Client: Which surface does this minibinder cover on its target, a toprim domain-containing protein from an unclassified Spiroplasma?

The target is: MYDLSRYEKGTKCSLHCLCIVSNWQDLWTLENHQVFNGTYHILMQEIDLQKGISPNDLSLDLLLTRVSNKKWQEIIIATSPTINGELTAQYINELLKNYSDVSITRIAHRLPVGATIHYADQFTLKKSLEGRKKLS

The starting binder is: SPYIEKKARKYGKKLIKEGYDPEKVNSAVDIFLKAVDEYEKEGPFTFFQRIFLVAAGHVGIKLVAQGKDLDWLFKFLKSKEIKNILKKLRQ

The predicted pose of the binder on its target:
């Protein structure tokens, strides 16, 4: 269940923007604060150095299929603001660029080290999205 | 690996254009590539190992640019955690 339309006017790429989140709690936080109007993809986990979760544990086949089935204008990677989350973001960016010539961006981290999207207030989330940077 | 080196040097140039200290960034790239060369002594990398090493390099190089020291970077790249993930990706 990954296709959500938003009511917020002014967004130009709502149906053609994909936002990758690590879990449904982060999805719910973005939805609850109404800071993103587009489609979500939930990874369910990140690369985790401490737990030994590797890229092949992430089941990225569904993501690759989804990216291949539609011409996306932008893919926003909103994994956590941690080493694990950044490693996940950089891995996905590099992997996807081998399969698609889509614009991939990384949400800006205005949060303290260790903070999660789940607990960020609306202003911080909005600024993080507005400040997103192209990874490639 | 030419692929990994190309990606790391390109990322270093991007960080320098963003205003990070060129000496720190270039030193971090060099340390990363030395660590990659040491891993490559065990044989050529698979496709997924190359993607992962590029990602780890980007994270490590940026953290040095942001203030981590070079000794931290070398230990990070040679950590048992990174080695275990590379082992899982050797298929």

Consultant: It covers a helical face running from target Ile83 to Asn98, the neighbouring stretch from Leu49 to Asn56, and the C-terminal tail. Binder helix 3 lies along the helical face, helices 4 and 5 meet the neighbouring stretch, and helix 1 reaches target Glu94 and the tail. All structures and binding effects here are computed, not measured.

Client: How's binding affected by Lys14→Arg with Ile82→Pro?

Consultant: Very negatively, in the prediction. Binder Lys14 in helix 1 hydrogen-bonds to the backbone of target Lys134 and Leu135, while binder Ile82 grazes target Leu49. The edited binder cannot be placed reliably. Proline may disrupt helix 5, but the two effects can't be separated.

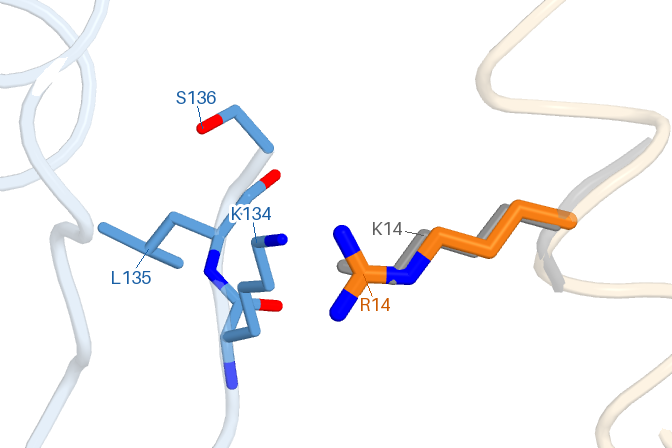
Lys14→Arg laid onto the earlier pose, with the old side chain gray, the new one orange, and target Lys134, Leu135 and Ser136 blue. The close-ups each come from a single predicted structure, whose polar contacts are dashed; the text counts only contacts that most of the models share.

Client: Tell me whether Lys7→His with Ala55→Thr leaves binding better or worse than the running best.

Consultant: Far worse, as modelled, with no dependable pose. Binder Lys7 in helix 1 forms a salt bridge with target Glu94, which mostly uncharged histidine would probably weaken. Binder Ala55 in helix 3 sits against target Gln90 and Tyr91, where threonine may crowd. Either could be responsible.

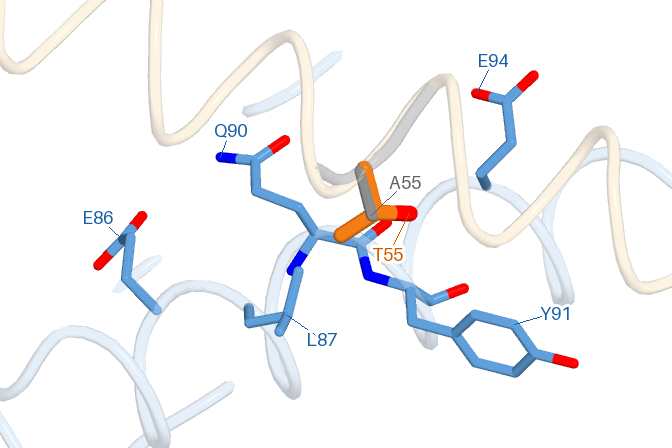
Ala55→Thr laid onto the earlier pose, near target Leu87, Gln90 and Tyr91.

Client: Verdict on Ile51→Tyr with Ala55→Val?

Consultant: Detrimental to predicted binding. Binder Ile51 in helix 3 rests on target Tyr91, Glu94 and Leu95. The edited binder sits differently: its Tyr51 hydrogen-bonds to target Asn84 and the Leu49 backbone and touches Gln50 and Ile83, while its Val55 meets target Leu49 and Leu87. The larger pair may not fit the original arrangement.

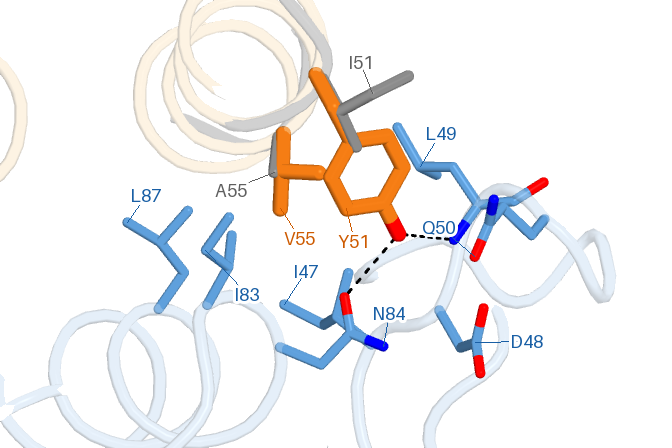
Ile51→Tyr and Ala55→Val near target Leu49, Gln50, Ile83, Asn84 and Leu87, with the old binder laid onto the new pose.

Client: How's binding affected by Glu81→Ser?

Consultant: It is predicted to suffer badly. Binder Glu81 in helix 5 leans on target Leu49. With serine the pose shifts, and the residue only brushes target Gln90. A small polar side chain that favors helices less may support this region poorly.

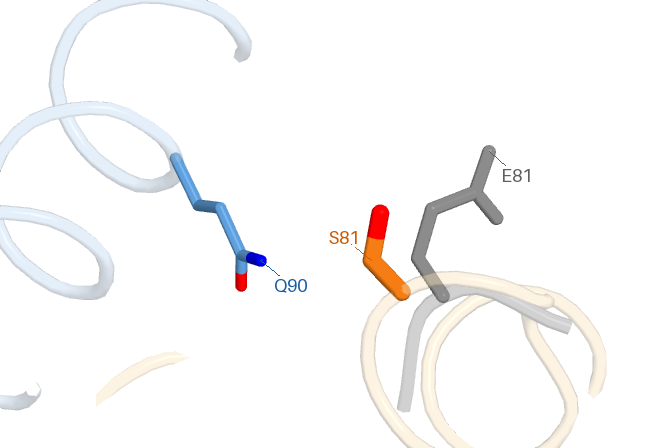
Glu81→Ser near target Gln90, with the old binder laid onto the new pose.

Client: Does Lys14→Leu leave binding better or worse?

Consultant: Worse, by the prediction. Leucine's side chain cannot donate lysine's hydrogen bonds to the backbone of the target's tail, and it finds no lasting contact in exchange. That suggests the polar link is useful.

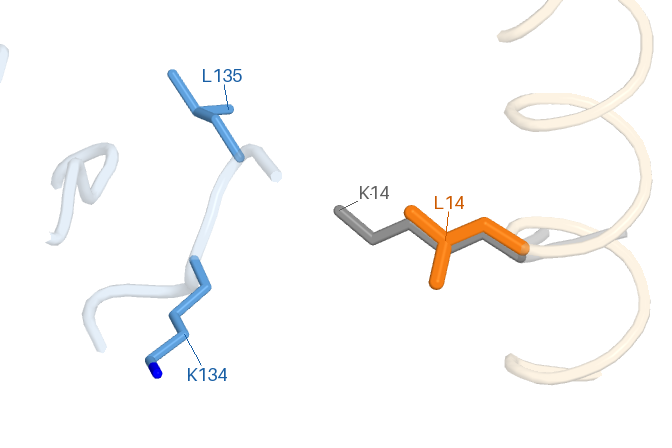
Lys14→Leu beside target Lys134 and Leu135.

Client: Verdict on Phe48→Leu with Asp69→Ser?

Consultant: Highly beneficial to predicted binding, so both edits enter the running best. Binder residue 48 in helix 3 skims target Tyr91 and Leu95 as phenylalanine, and Asn56 and Tyr91 as leucine. Binder residue 69, in a loop, has no persistent target contact either way. These contacts don't explain the gain, and neither edit can take the credit alone.

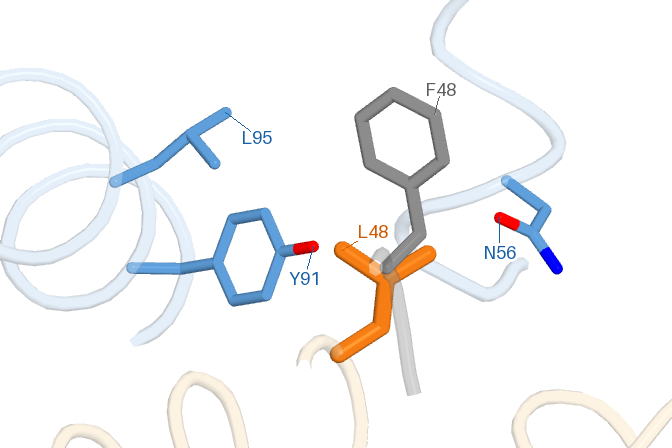
Phe48→Leu near target Asn56, Tyr91 and Leu95.

Client: How's binding affected by Lys88→Leu?

Consultant: Very negatively, as computed. Binder Lys88 in helix 5 hydrogen-bonds to the backbone of target Gly52 and lies against Ser54. Leucine keeps neither contact, the pose moves, and binder Phe52 leaves target Pro55. The lysine plausibly anchors the binder to this loop.

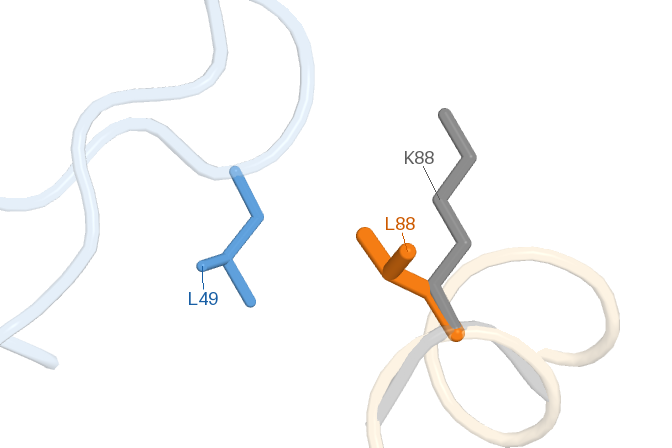
Lys88→Leu with target Leu49, the old binder laid onto the new pose.

Client: Tell me whether Ile51→Ala leaves binding better or worse.

Consultant: Neither; predicted binding looks about equal. Alanine still touches target Tyr91 and Glu94 but not Leu95. Binder Lys7, Phe47 and Phe52 lose packing against target Glu94, Asn98 and Leu87 respectively, while binder Leu89 gains target Asn56. Isoleucine's bulk seems dispensable, though it stays in the running best.

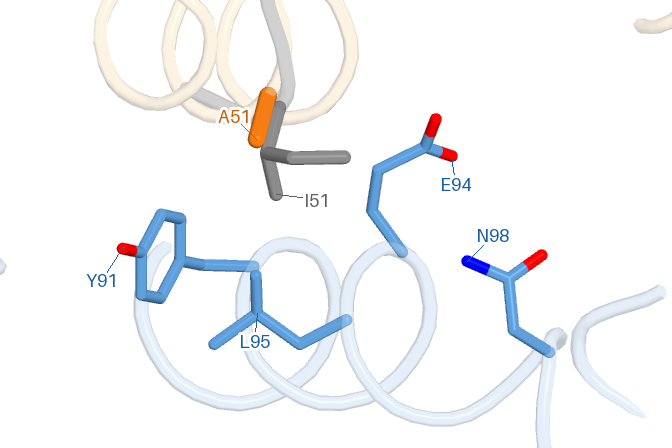
Ile51→Ala facing target Tyr91, Glu94, Leu95 and Asn98.

Client: Verdict on Glu81→Ile?

Consultant: Strongly detrimental, in the prediction. Isoleucine contacts target Leu49 as glutamate does, and binder Lys88 even gains a backbone hydrogen bond to target Asn56, so the contacts don't account for the drop. Branching close to the backbone may suit helix 5 poorly.

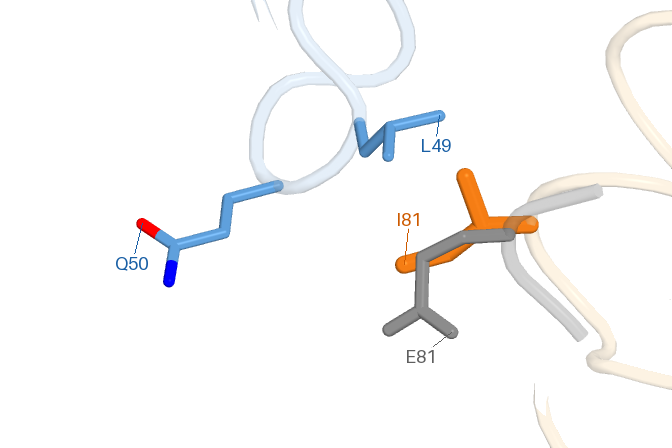
Glu81→Ile beside target Leu49 and Gln50.

Client: How's binding affected by His58→Asn?

Consultant: Positively, as predicted, and the edit joins the running best. In binder helix 3, both histidine and asparagine touch target Gln90 and hydrogen-bond to it. The smaller amide may pair more comfortably with glutamine, though the contacts themselves show no difference.

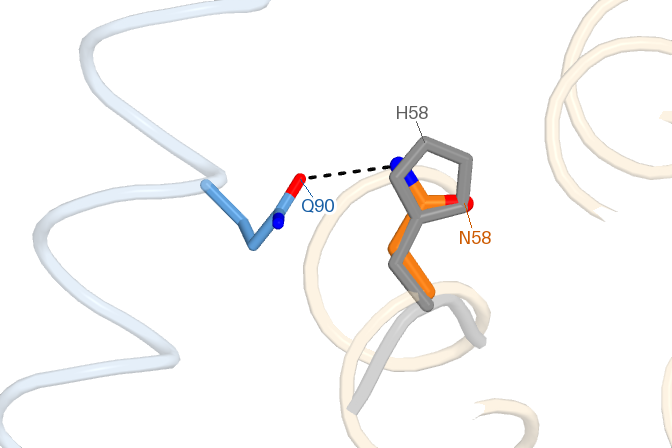
His58→Asn facing target Gln90.

Client: Is binding better or worse with Glu81→Ala?

Consultant: Neither; it is modelled as about equal, and glutamate stays. Alanine preserves the contact with target Leu49, so the charge appears unnecessary. Glutamate and alanine both favor helices, while serine and isoleucine tend to do so less, which could explain the pattern at this position.

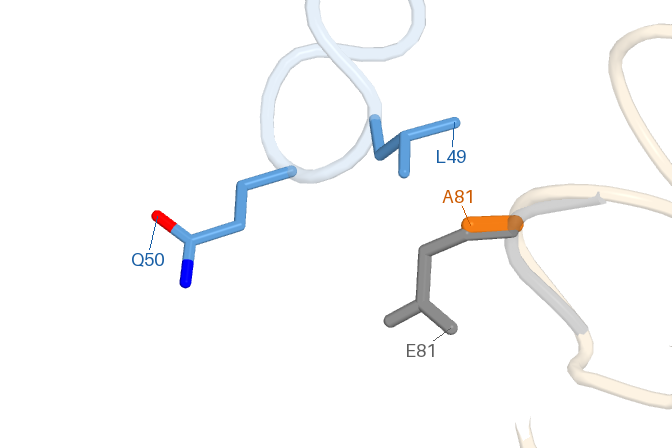
Glu81→Ala beside target Leu49 and Gln50.

Client: Verdict on Leu63→Tyr?

Consultant: Neutral for predicted binding, so it isn't kept. Binder residue 63 in helix 3 covers target Ile83 with either side chain. Binder Val59, Trp72 and Phe76 now reach Ile83 as well, without evident benefit.

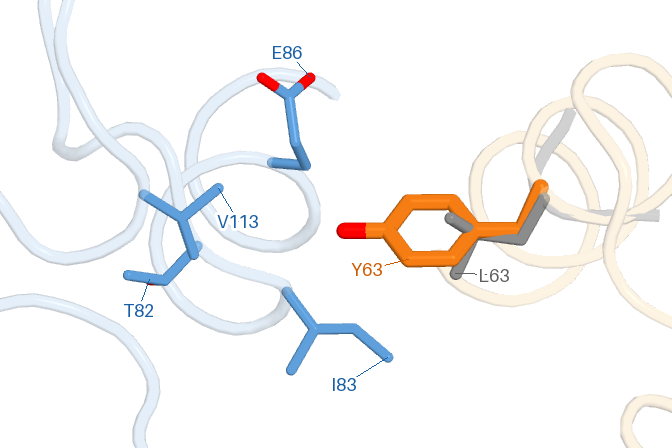
Leu63→Tyr near target Thr82, Ile83, Glu86 and Val113.

Client: How's binding affected by Leu63→Lys?

Consultant: The predicted loss is large, and no trustworthy pose emerges. Leucine and tyrosine both offer target Ile83 a broad nonpolar surface. Lysine would bring a charge to that hydrophobic patch, where shielding it from water is probably costly.

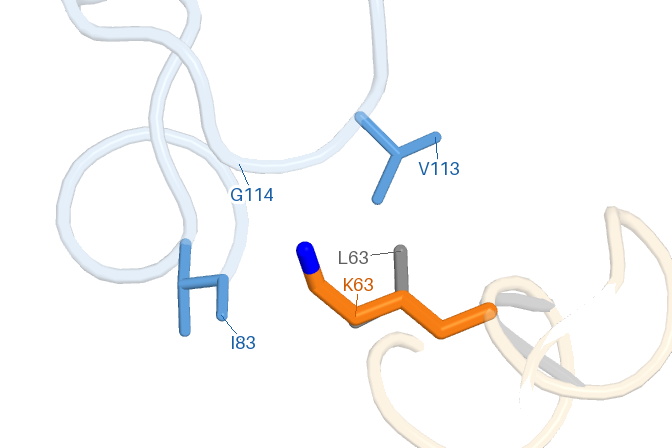
Leu63→Lys laid onto the earlier pose, near target Ile83, Val113 and Gly114.

Client: Tell me whether Phe52→Tyr leaves binding better or worse.

Consultant: Neither; expected binding is much the same, and phenylalanine stays. Binder Phe52 in helix 3 nestles among target Pro55, Leu87 and Tyr91. Tyrosine retains the latter two, while binder Ile85 picks up target Leu49. Either aromatic ring appears to serve.

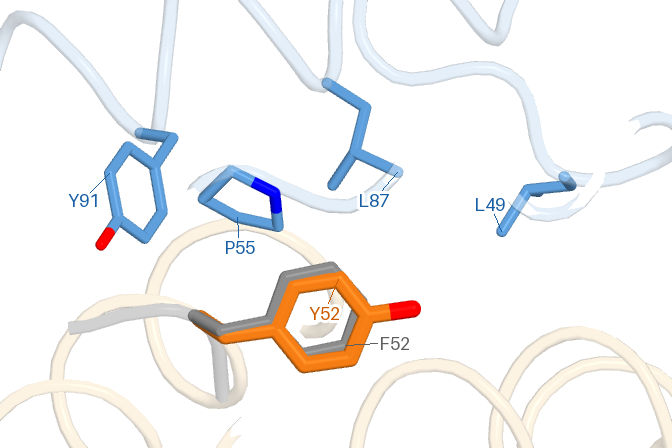
Phe52→Tyr among target Leu49, Pro55, Leu87 and Tyr91.

Client: Verdict on Phe47→Tyr with Ala56→Val?

Consultant: Neutral, as computed, so neither helix 3 edit is carried forward. Binder residue 47 keeps target Leu95 and trades packing against Asn98 for a hydrogen bond. Binder residue 56 goes from grazing target Leu87 to resting on it, but binder Phe52 loses Leu87; binder Leu89 gains target Asn56. The changes may offset each other.

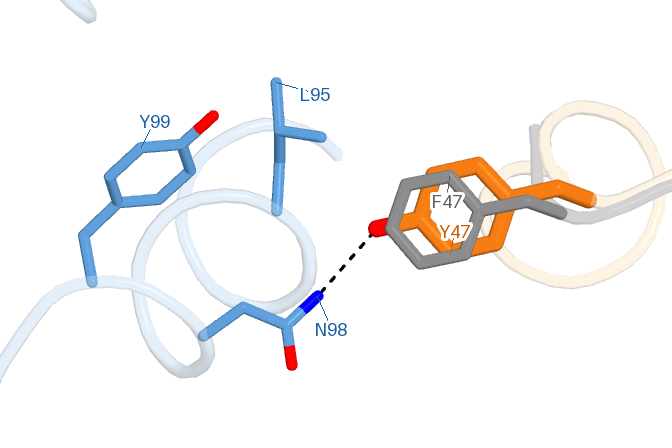
Phe47→Tyr beside target Leu95, Asn98 and Tyr99.

Client: How's binding affected by Phe76→Ile?

Consultant: It isn't, really, in the prediction, and the running best stands. Binder Phe76 in helix 4 touches target Leu49, whereas isoleucine makes no consistent contact. Binder Ile85 gains target Gly52, so the ring's contribution may be small or compensated.

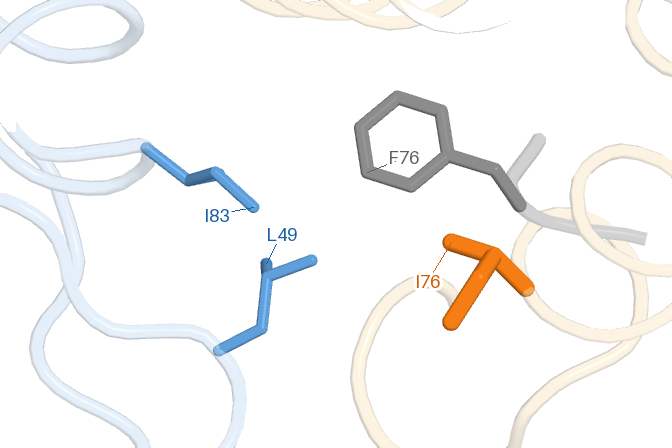
Phe76→Ile near target Leu49 and Ile83.

Client: Which design is best overall?

Consultant: The one carrying Phe48→Leu, His58→Asn and Asp69→Ser. It is predicted to bind far better than the start, with a confidently modelled interface.

Its sequence is: SPYIEKKARKYGKKLIKEGYDPEKVNSAVDIFLKAVDEYEKEGPFTFLQRIFLVAAGNVGIKLVAQGKSLDWLFKFLKSKEIKNILKKLRQ

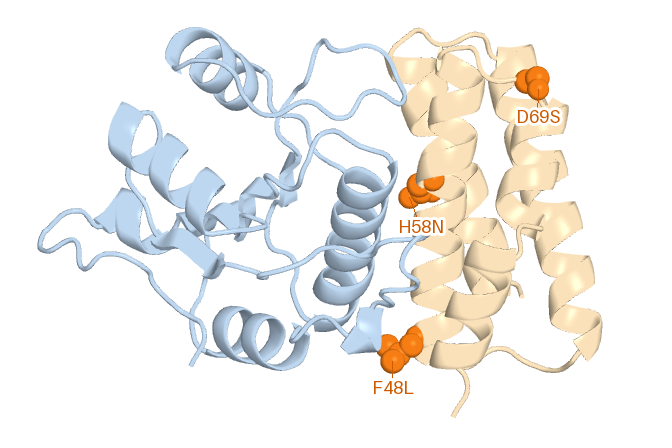
The final complex, with the target pale blue, the binder pale orange, and binder Leu48, Asn58 and Ser69 as orange spheres.

Client: What does this target want from a binder?

Consultant: The predictions favor a largely nonpolar helix 3 against target Ile83, Leu87, Tyr91 and Leu95. On the binder, that means aromatic rings at 47 and 52, isoleucine or alanine at 51, and leucine or tyrosine at 63. Alanine is the safest choice at 55, although larger residues there appear only alongside other edits. Leu48 and Ser69 are favored as a pair.

Around that core, they favor polar links: binder Asn58 to target Gln90, binder Lys14 to the backbone of the target's tail, and binder Lys88 to the backbone of target Gly52. Binder Tyr3 and Lys7 hold target Glu94 in the best design, though neither is tested alone. Binder position 81, against target Leu49, does best with glutamate or alanine.

They argue against lysine at binder position 63, serine or isoleucine at 81, and leucine at 14 or 88, and they leave proline at 82 suspect. Extra contacts alone are no assurance of better predicted binding.